# Mutating an antibody Fv against a bacterial histidine kinase

The target, a bacterial histidine kinase or one domain of it: MVQNHAIRLLVEDPSVLASLQFSLSIEGFDVVDHGLAALIIDEQYRGDGAQALEDLRAQGNCAPVVFLATHPNRRLRNRLAISRAILVEKPLMGDEIGRALGDFHNPIKAA

The starting Fv, numbered sequentially along each chain: VH: QVQLQQSGPELVRPGVSVKISCKGSGYTFTKHGIHWVKQSHAESLEWIGVIDTKYEVENYNQKFKDKATMTVDISSSTAYLELARLTSEDSAIYYCARFDPKVHALDYWGQGTLVTVSS VL: DIVMTQTPKFLLVSAGDKVTITCKASQSVEDKLTWYQQKPGQSPKLLIYYASKRYAGVPDRFTGSGYGTDFTFTISTVQAEDLAVYFCQQSGASPFTFGGGTKVEIK

All structures and binding effects here are computer predictions, and none has been measured.

## 1. Heavy Y55K, heavy F99R and light S91E

Problem: What do heavy Y55K, heavy F99R and light S91E do to predicted affinity?

Solution: They reduce it sharply, leaving no reliable bound structure. In the starting design, heavy Tyr55 in CDR-H2 rests against target Tyr45, Arg46, Ala52, Asp55 and Leu56, and hydrogen bonds to Asp55. Heavy Phe99 in CDR-H3 covers target Ala58, Gln59 and Gly60, while light Ser91 grazes target Cys62. Burying charges here is probably costly, though no single mutation can be blamed.

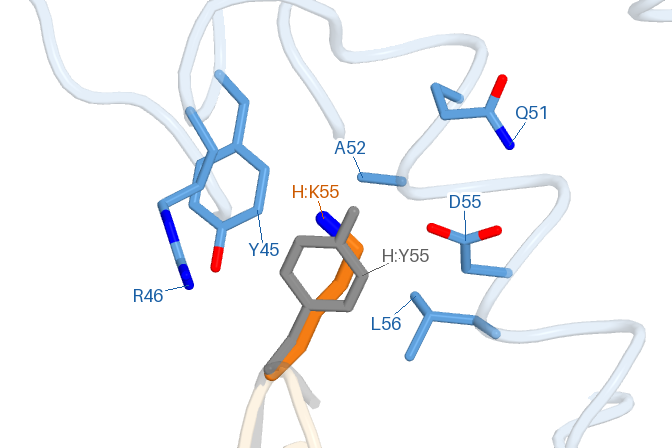
Heavy Y55K overlaid on the earlier pose near target Tyr45, Arg46 and Asp55, with the old side chain gray, the new one orange and the target blue. These views use one predicted model apiece and draw its polar contacts as dashes; the discussion ignores those that don't recur across predictions.

## 2. Heavy T30Y, heavy F99Y and light S94M

Problem: Is the variant with heavy T30Y, heavy F99Y and light S94M predicted to bind worse than the incumbent, our best design so far?

Solution: Yes, worse. Heavy Tyr30 keeps the backbone hydrogen bond to target Gln59, and heavy Tyr99 covers the same residues as phenylalanine. Light Met94 reaches beyond target Cys62 to Asn61 and Ala63. Although other contacts also form, heavy Gly33 loses its bond to target Gln59, and heavy Tyr55 and Val57 lose target Tyr45 and Leu39, respectively. The larger side chains may shift the fit.

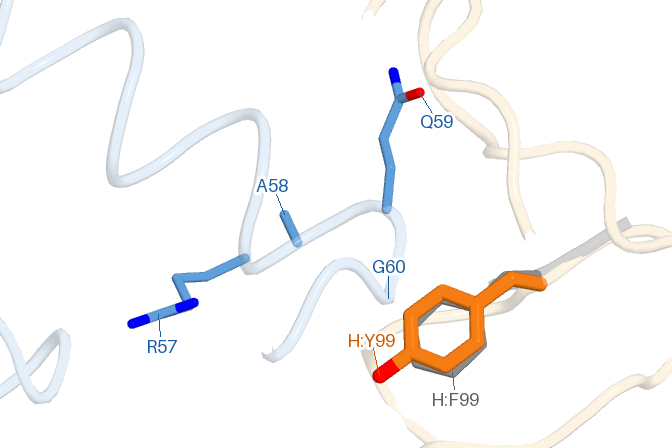
Heavy F99Y beside target Ala58, Gln59 and Gly60.

## 3. Heavy G33R, light E30M and light S94A

Problem: Would heavy G33R, light E30M and light S94A make predicted binding worse or better?

Solution: Far worse, with no dependable pose. Heavy Gly33 in CDR-H1 bonds to target Gln59 through its backbone, so arginine may lack room there. Methionine cannot keep light Glu30's salt bridge to target Arg84, and alanine trims light Ser94, which touches target Cys62. This variant cannot separate those effects.

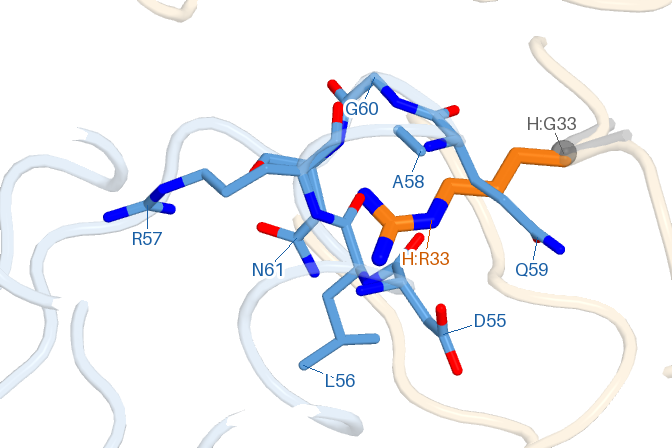
Heavy G33R overlaid on the earlier pose near target Ala58, Gln59 and Gly60.

## 4. Heavy G33F, H35Y and Y55E

Problem: How do heavy G33F, H35Y and Y55E affect predicted affinity?

Solution: They lower it greatly, and the complex cannot be modelled with confidence. Heavy His35 normally bonds to the backbone of target Gln59 and lies against Gly60. Bigger side chains at heavy 33 and 35 could crowd this stretch, while heavy Glu55 would trade an aromatic ring for a negative charge near target Asp55.

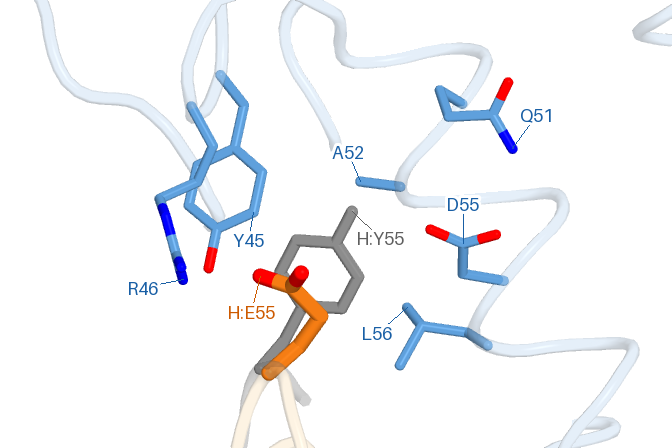
Heavy Y55E overlaid on the earlier pose near target Arg46, Asp55 and Leu56.

## 5. Heavy H35K, I51G and Y55H

Problem: Is the heavy H35K, I51G and Y55H variant a weaker predicted binder than the incumbent?

Solution: Yes, much weaker, with no trustworthy pose. Lysine may fail to reproduce heavy His35's bond to target Gln59, and histidine offers less surface than heavy Tyr55. Heavy Ile51 only skims target Gln59, but glycine there could loosen CDR-H2.

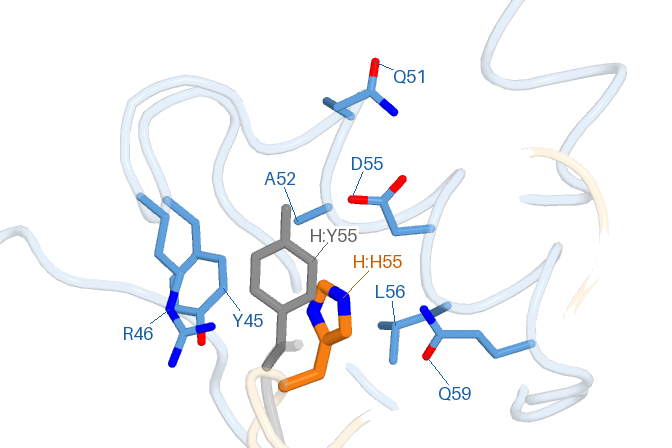
Heavy Y55H with target Tyr45, Arg46, Asp55 and Leu56.

## 6. Heavy E56L

Problem: Would heavy E56L weaken or strengthen predicted binding?

Solution: Strengthen it, making this variant the incumbent. Both glutamate and leucine at this CDR-H2 position only brush target Arg8. Nearby, heavy Glu58 loses its hydrogen bond to target Gly35, and heavy Asn59 loses touch with target Asn61. The contacts do not explain the gain.

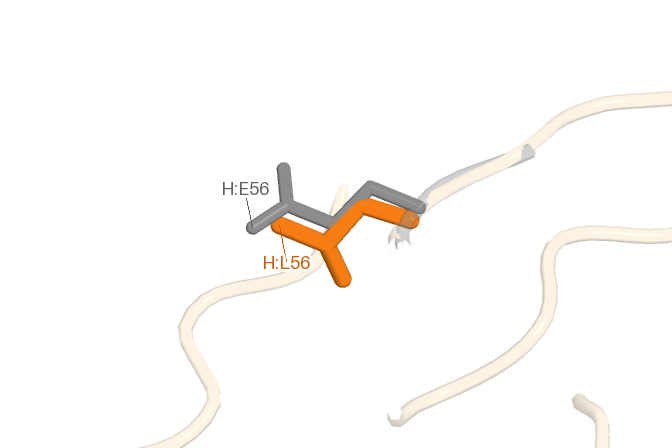
Heavy E56L, with no target residue close enough to draw.

## 7. Heavy F99L

Problem: What does heavy F99L do to predicted affinity?

Solution: It leaves it about the same, so the incumbent stays. Leucine gives up phenylalanine's contact with target Ala58 but still covers Gln59 and Gly60. A hydrophobic side chain apparently suffices here without a ring.

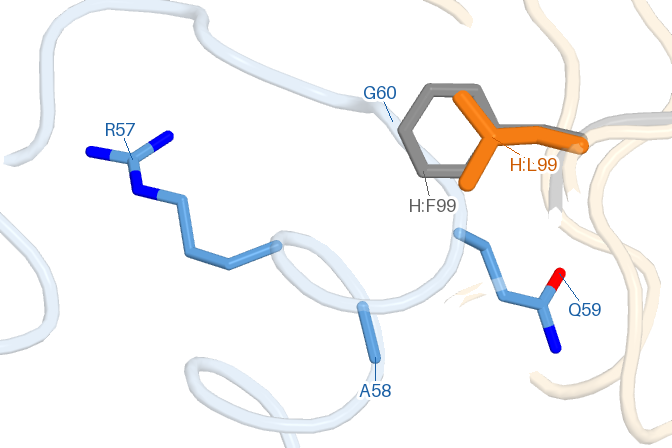
Heavy F99L beside target Ala58, Gln59 and Gly60.

## 8. Heavy K31Y

Problem: Is the heavy K31Y variant predicted to bind worse than the incumbent?

Solution: No, they are comparable, and heavy Lys31 stays. Either side chain makes only glancing contact with target Gln59, suggesting that this CDR-H1 position contributes little.

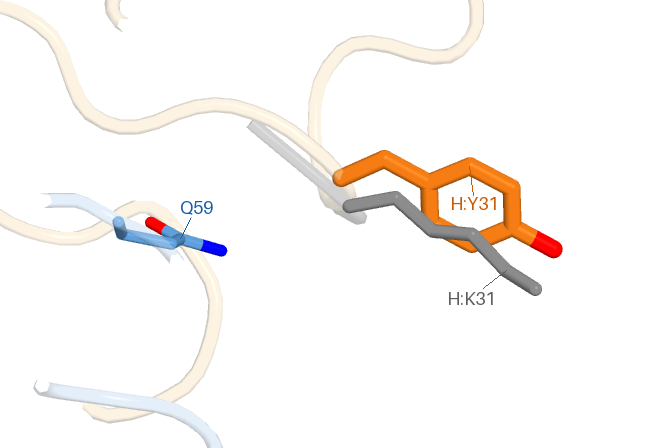
Heavy K31Y near target Gln59.

## 9. Heavy K54L

Problem: Would heavy K54L hurt or help predicted binding?

Solution: Neither, and the mutation is not kept. Heavy Lys54's salt bridge to target Asp55 gives way to leucine resting on the same residue, and heavy Val50 gains contact with target Gly60. The new packing may compensate, or the bridge may be worth little, as is common for exposed charge pairs.

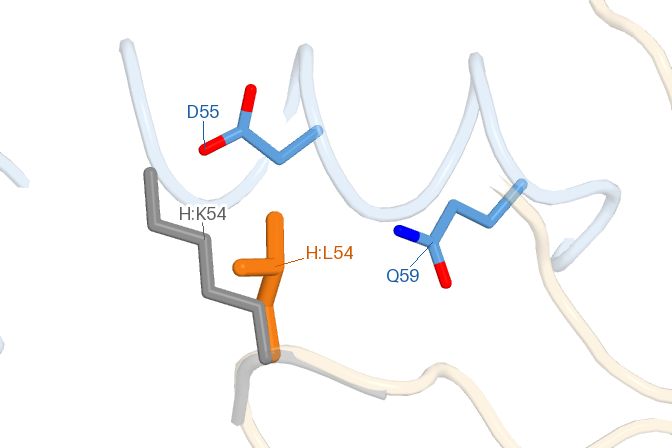
Heavy K54L with target Asp55 and Gln59.

## 10. Light G92D

Problem: What happens to predicted affinity with light G92D?

Solution: It rises, and this variant becomes the incumbent. Glycine at this CDR-L3 position has no lasting target contact. Aspartate forms salt bridges with target Arg84 and Lys109, plus a backbone hydrogen bond to Arg84, and this charge matching probably drives the gain. Heavy Leu56 and Val57 also gain backbone bonds to target Arg8 and Asn61, respectively, and heavy Glu58 meets target His34, while light Ser94 leaves target Cys62.

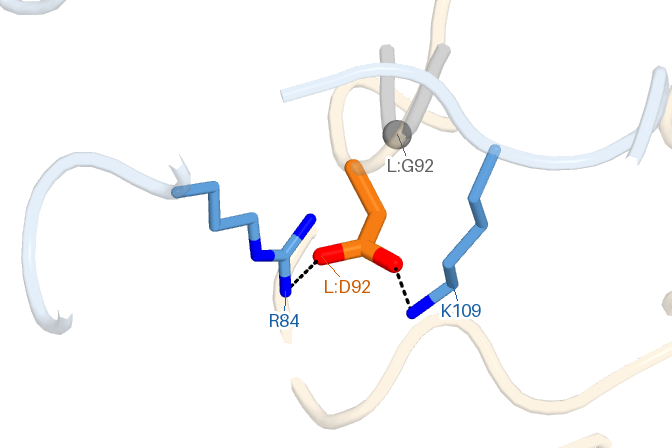
Light G92D with target Arg84 and Lys109.

## 11. Light E30D

Problem: Does the light E30D variant fall below the incumbent in predicted binding?

Solution: No, they are about level, and the incumbent stands. Light Glu30 in CDR-L1 began with a salt bridge to target Arg84 but now hardly reaches it. The shorter aspartate keeps both the charge and the marginal contact.

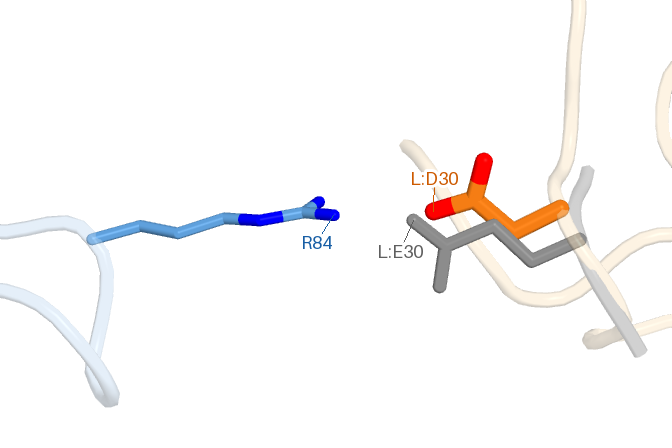
Light E30D near target Arg84.

## 12. Heavy F99W, light D92Q and light F96V

Problem: Would heavy F99W, light D92Q and light F96V make for a worse or better predicted binder?

Solution: A far worse one. Neutral light Gln92 keeps the backbone bond to target Arg84 but loses the salt bridges. Light Val96 no longer reaches target Gly60 and Cys62, which phenylalanine covers. Heavy Trp99 gains a hydrogen bond to the backbone of target Ala58, but heavy Leu56 and Val57 lose their backbone bonds. The lost charge pairing and packing plausibly both matter.

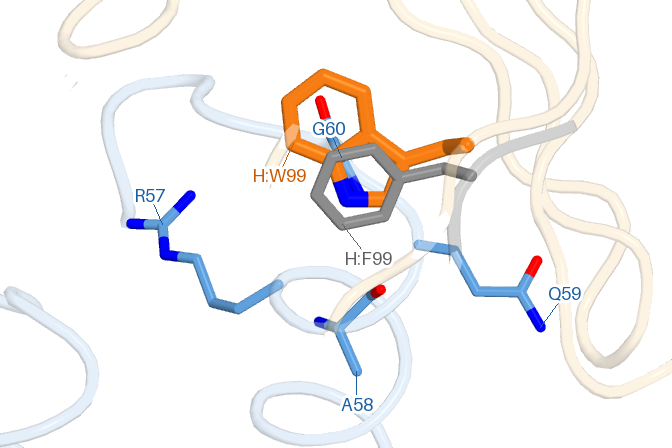
Heavy F99W beside target Ala58, Gln59 and Gly60.

## 13. Heavy T53I, heavy Y55I and light D92G

Problem: What do heavy T53I, heavy Y55I and light D92G do to predicted affinity?

Solution: They cut it severely. Heavy Ile53 keeps the backbone bond to target Gln59 but loses the one from threonine's hydroxyl. Heavy Ile55 touches only target Arg46 and Leu56, and cannot bond to Asp55. Light Gly92 gives up target Arg84 and Lys109, undoing a predicted gain, though each mutation's share of the drop is unknown.

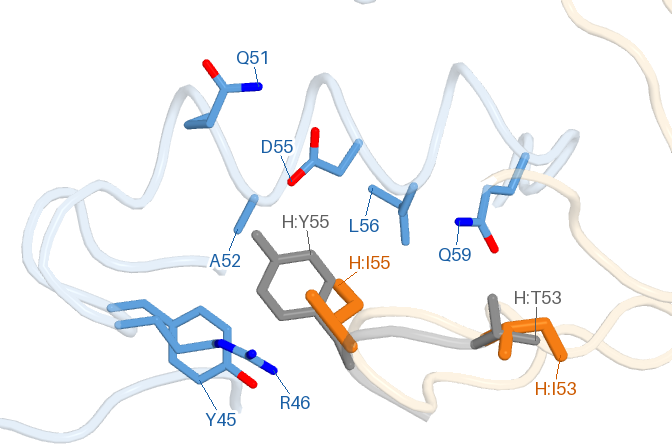
Heavy Y55I and T53I with target Arg46, Asp55, Leu56 and Gln59.

## 14. Light K53N

Problem: Is the light K53N variant expected to bind worse than the incumbent?

Solution: No, they are similar, and the mutation is dropped. Neither lysine nor asparagine at this CDR-L2 position stays in contact with the target, which probably explains why the charge matters so little.

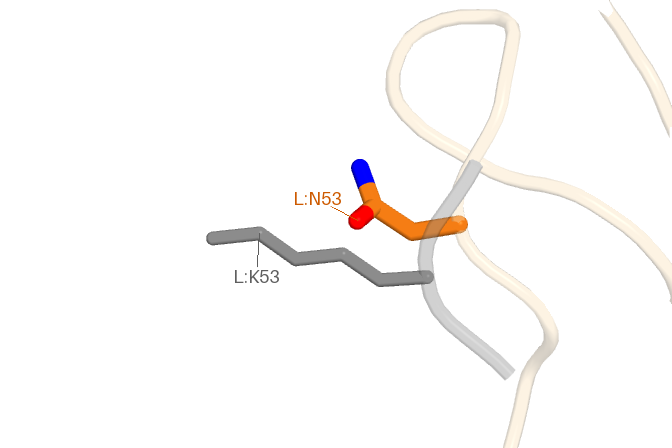
Light K53N, with no target residue near enough to show.

## 15. Heavy Y55W

Problem: Would heavy Y55W worsen or improve predicted binding?

Solution: Worsen it. Tryptophan keeps most of tyrosine's contacts, including a hydrogen bond to target Asp55, and adds target Gln51 and a backbone bond to Arg46. However, it loses target Leu56, and heavy Glu58 leaves target His34. Tyrosine's shape seems to suit this site better, even though the larger ring reaches further.

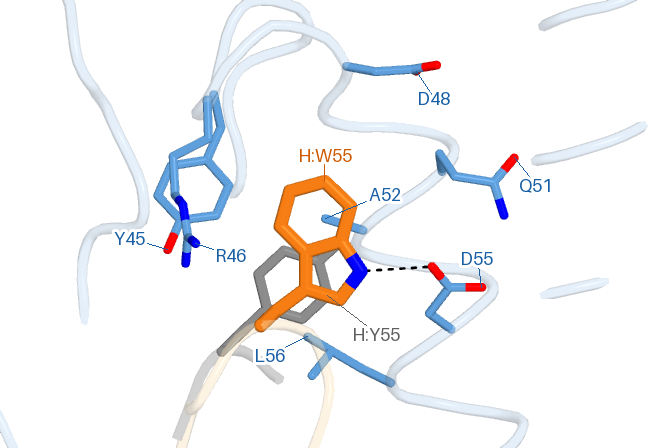
Heavy Y55W among target Tyr45, Arg46, Gln51, Asp55 and Leu56.

## 16. Heavy G33R

Problem: What does heavy G33R alone do to predicted affinity?

Solution: It reduces it drastically, leaving no credible pose. Glycine lets the heavy backbone approach and bond to target Gln59, and a long side chain probably blocks that approach. This mutation could by itself account for variant 3, and crowding would also fit the phenylalanine in variant 4.

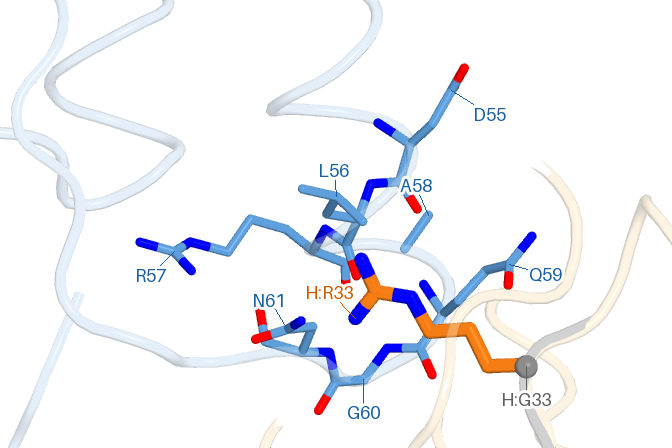
Heavy G33R overlaid on the earlier pose beside target residues Asp55 through Asn61.

## 17. Heavy H32Y, heavy V57I and light E30D

Problem: Is the variant with heavy H32Y, heavy V57I and light E30D a worse predicted binder than the incumbent?

Solution: No, it is better, and it takes over. Like valine, heavy Ile57 sits against target Leu10, Leu39 and Leu56 and bonds to Asn61 through its backbone. Both it and heavy Leu56 lose their contacts with target Arg8. Heavy Tyr32 and light Asp30 remain marginal, near target Gln59 and Arg84, respectively. Isoleucine may fill the hydrophobic patch better, and light E30D alone changes little, but the contacts do not establish the cause.

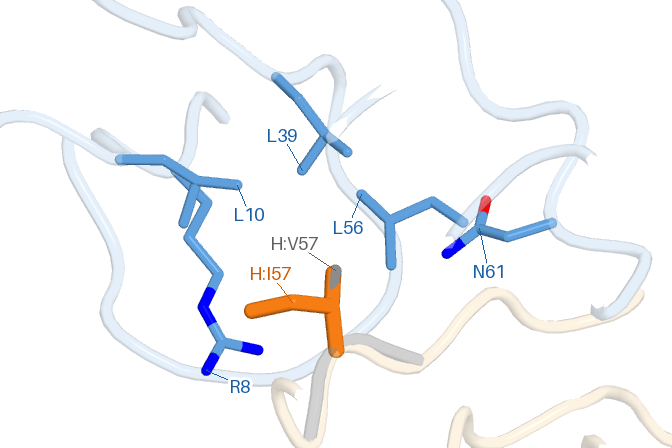
Heavy V57I with target Leu10, Leu39, Leu56 and Asn61.

## What the predictions favor

Variant 17 is the best overall and is predicted to bind far better than the start, with a confidently modelled interface. It carries heavy H32Y, E56L and V57I, and light E30D and G92D.

Its sequence: VH: QVQLQQSGPELVRPGVSVKISCKGSGYTFTKYGIHWVKQSHAESLEWIGVIDTKYLIENYNQKFKDKATMTVDISSSTAYLELARLTSEDSAIYYCARFDPKVHALDYWGQGTLVTVSS VL: DIVMTQTPKFLLVSAGDKVTITCKASQSVDDKLTWYQQKPGQSPKLLIYYASKRYAGVPDRFTGSGYGTDFTFTISTVQAEDLAVYFCQQSDASPFTFGGGTKVEIK

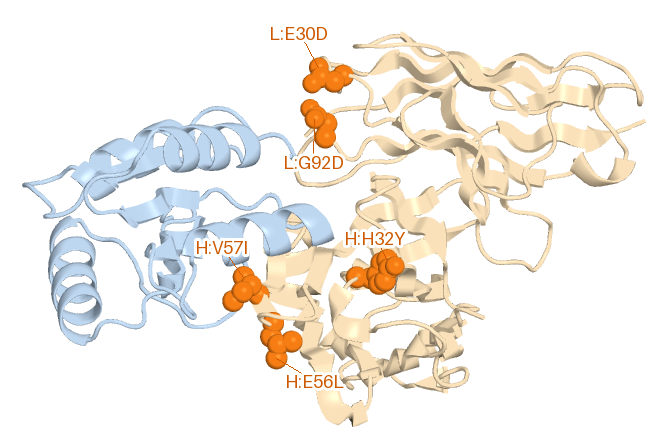
The final complex, with the target pale blue, the binder pale orange and the mutated side chains as orange spheres.

The predictions favor a close fit around target Gln59 and Gly60. Gln59 hydrogen bonds with heavy Thr30, Gly33, His35 and Thr53, and position 33 is best left as glycine. Heavy Phe99 and light Phe96 provide hydrophobic cover, with leucine tolerated at heavy 99.

In CDR-H2, they favor tyrosine at heavy 55 and a branched hydrophobic residue at heavy 57, facing target Leu10, Leu39 and Leu56. Leucine is preferred to glutamate at heavy 56, for unclear reasons. Heavy Glu58 pairs with target Arg8, and the basic patch of target Arg84 and Lys109 favors aspartate at light 92.

Heavy 31 and 54 and light 53 tolerate the substitutions tried. The predictions argue against bulk at heavy 33, replacing heavy Tyr55 and removing the charge at light 92. Changes to heavy His35, heavy Thr53 and light Phe96 also look risky, although they are tested only alongside other mutations.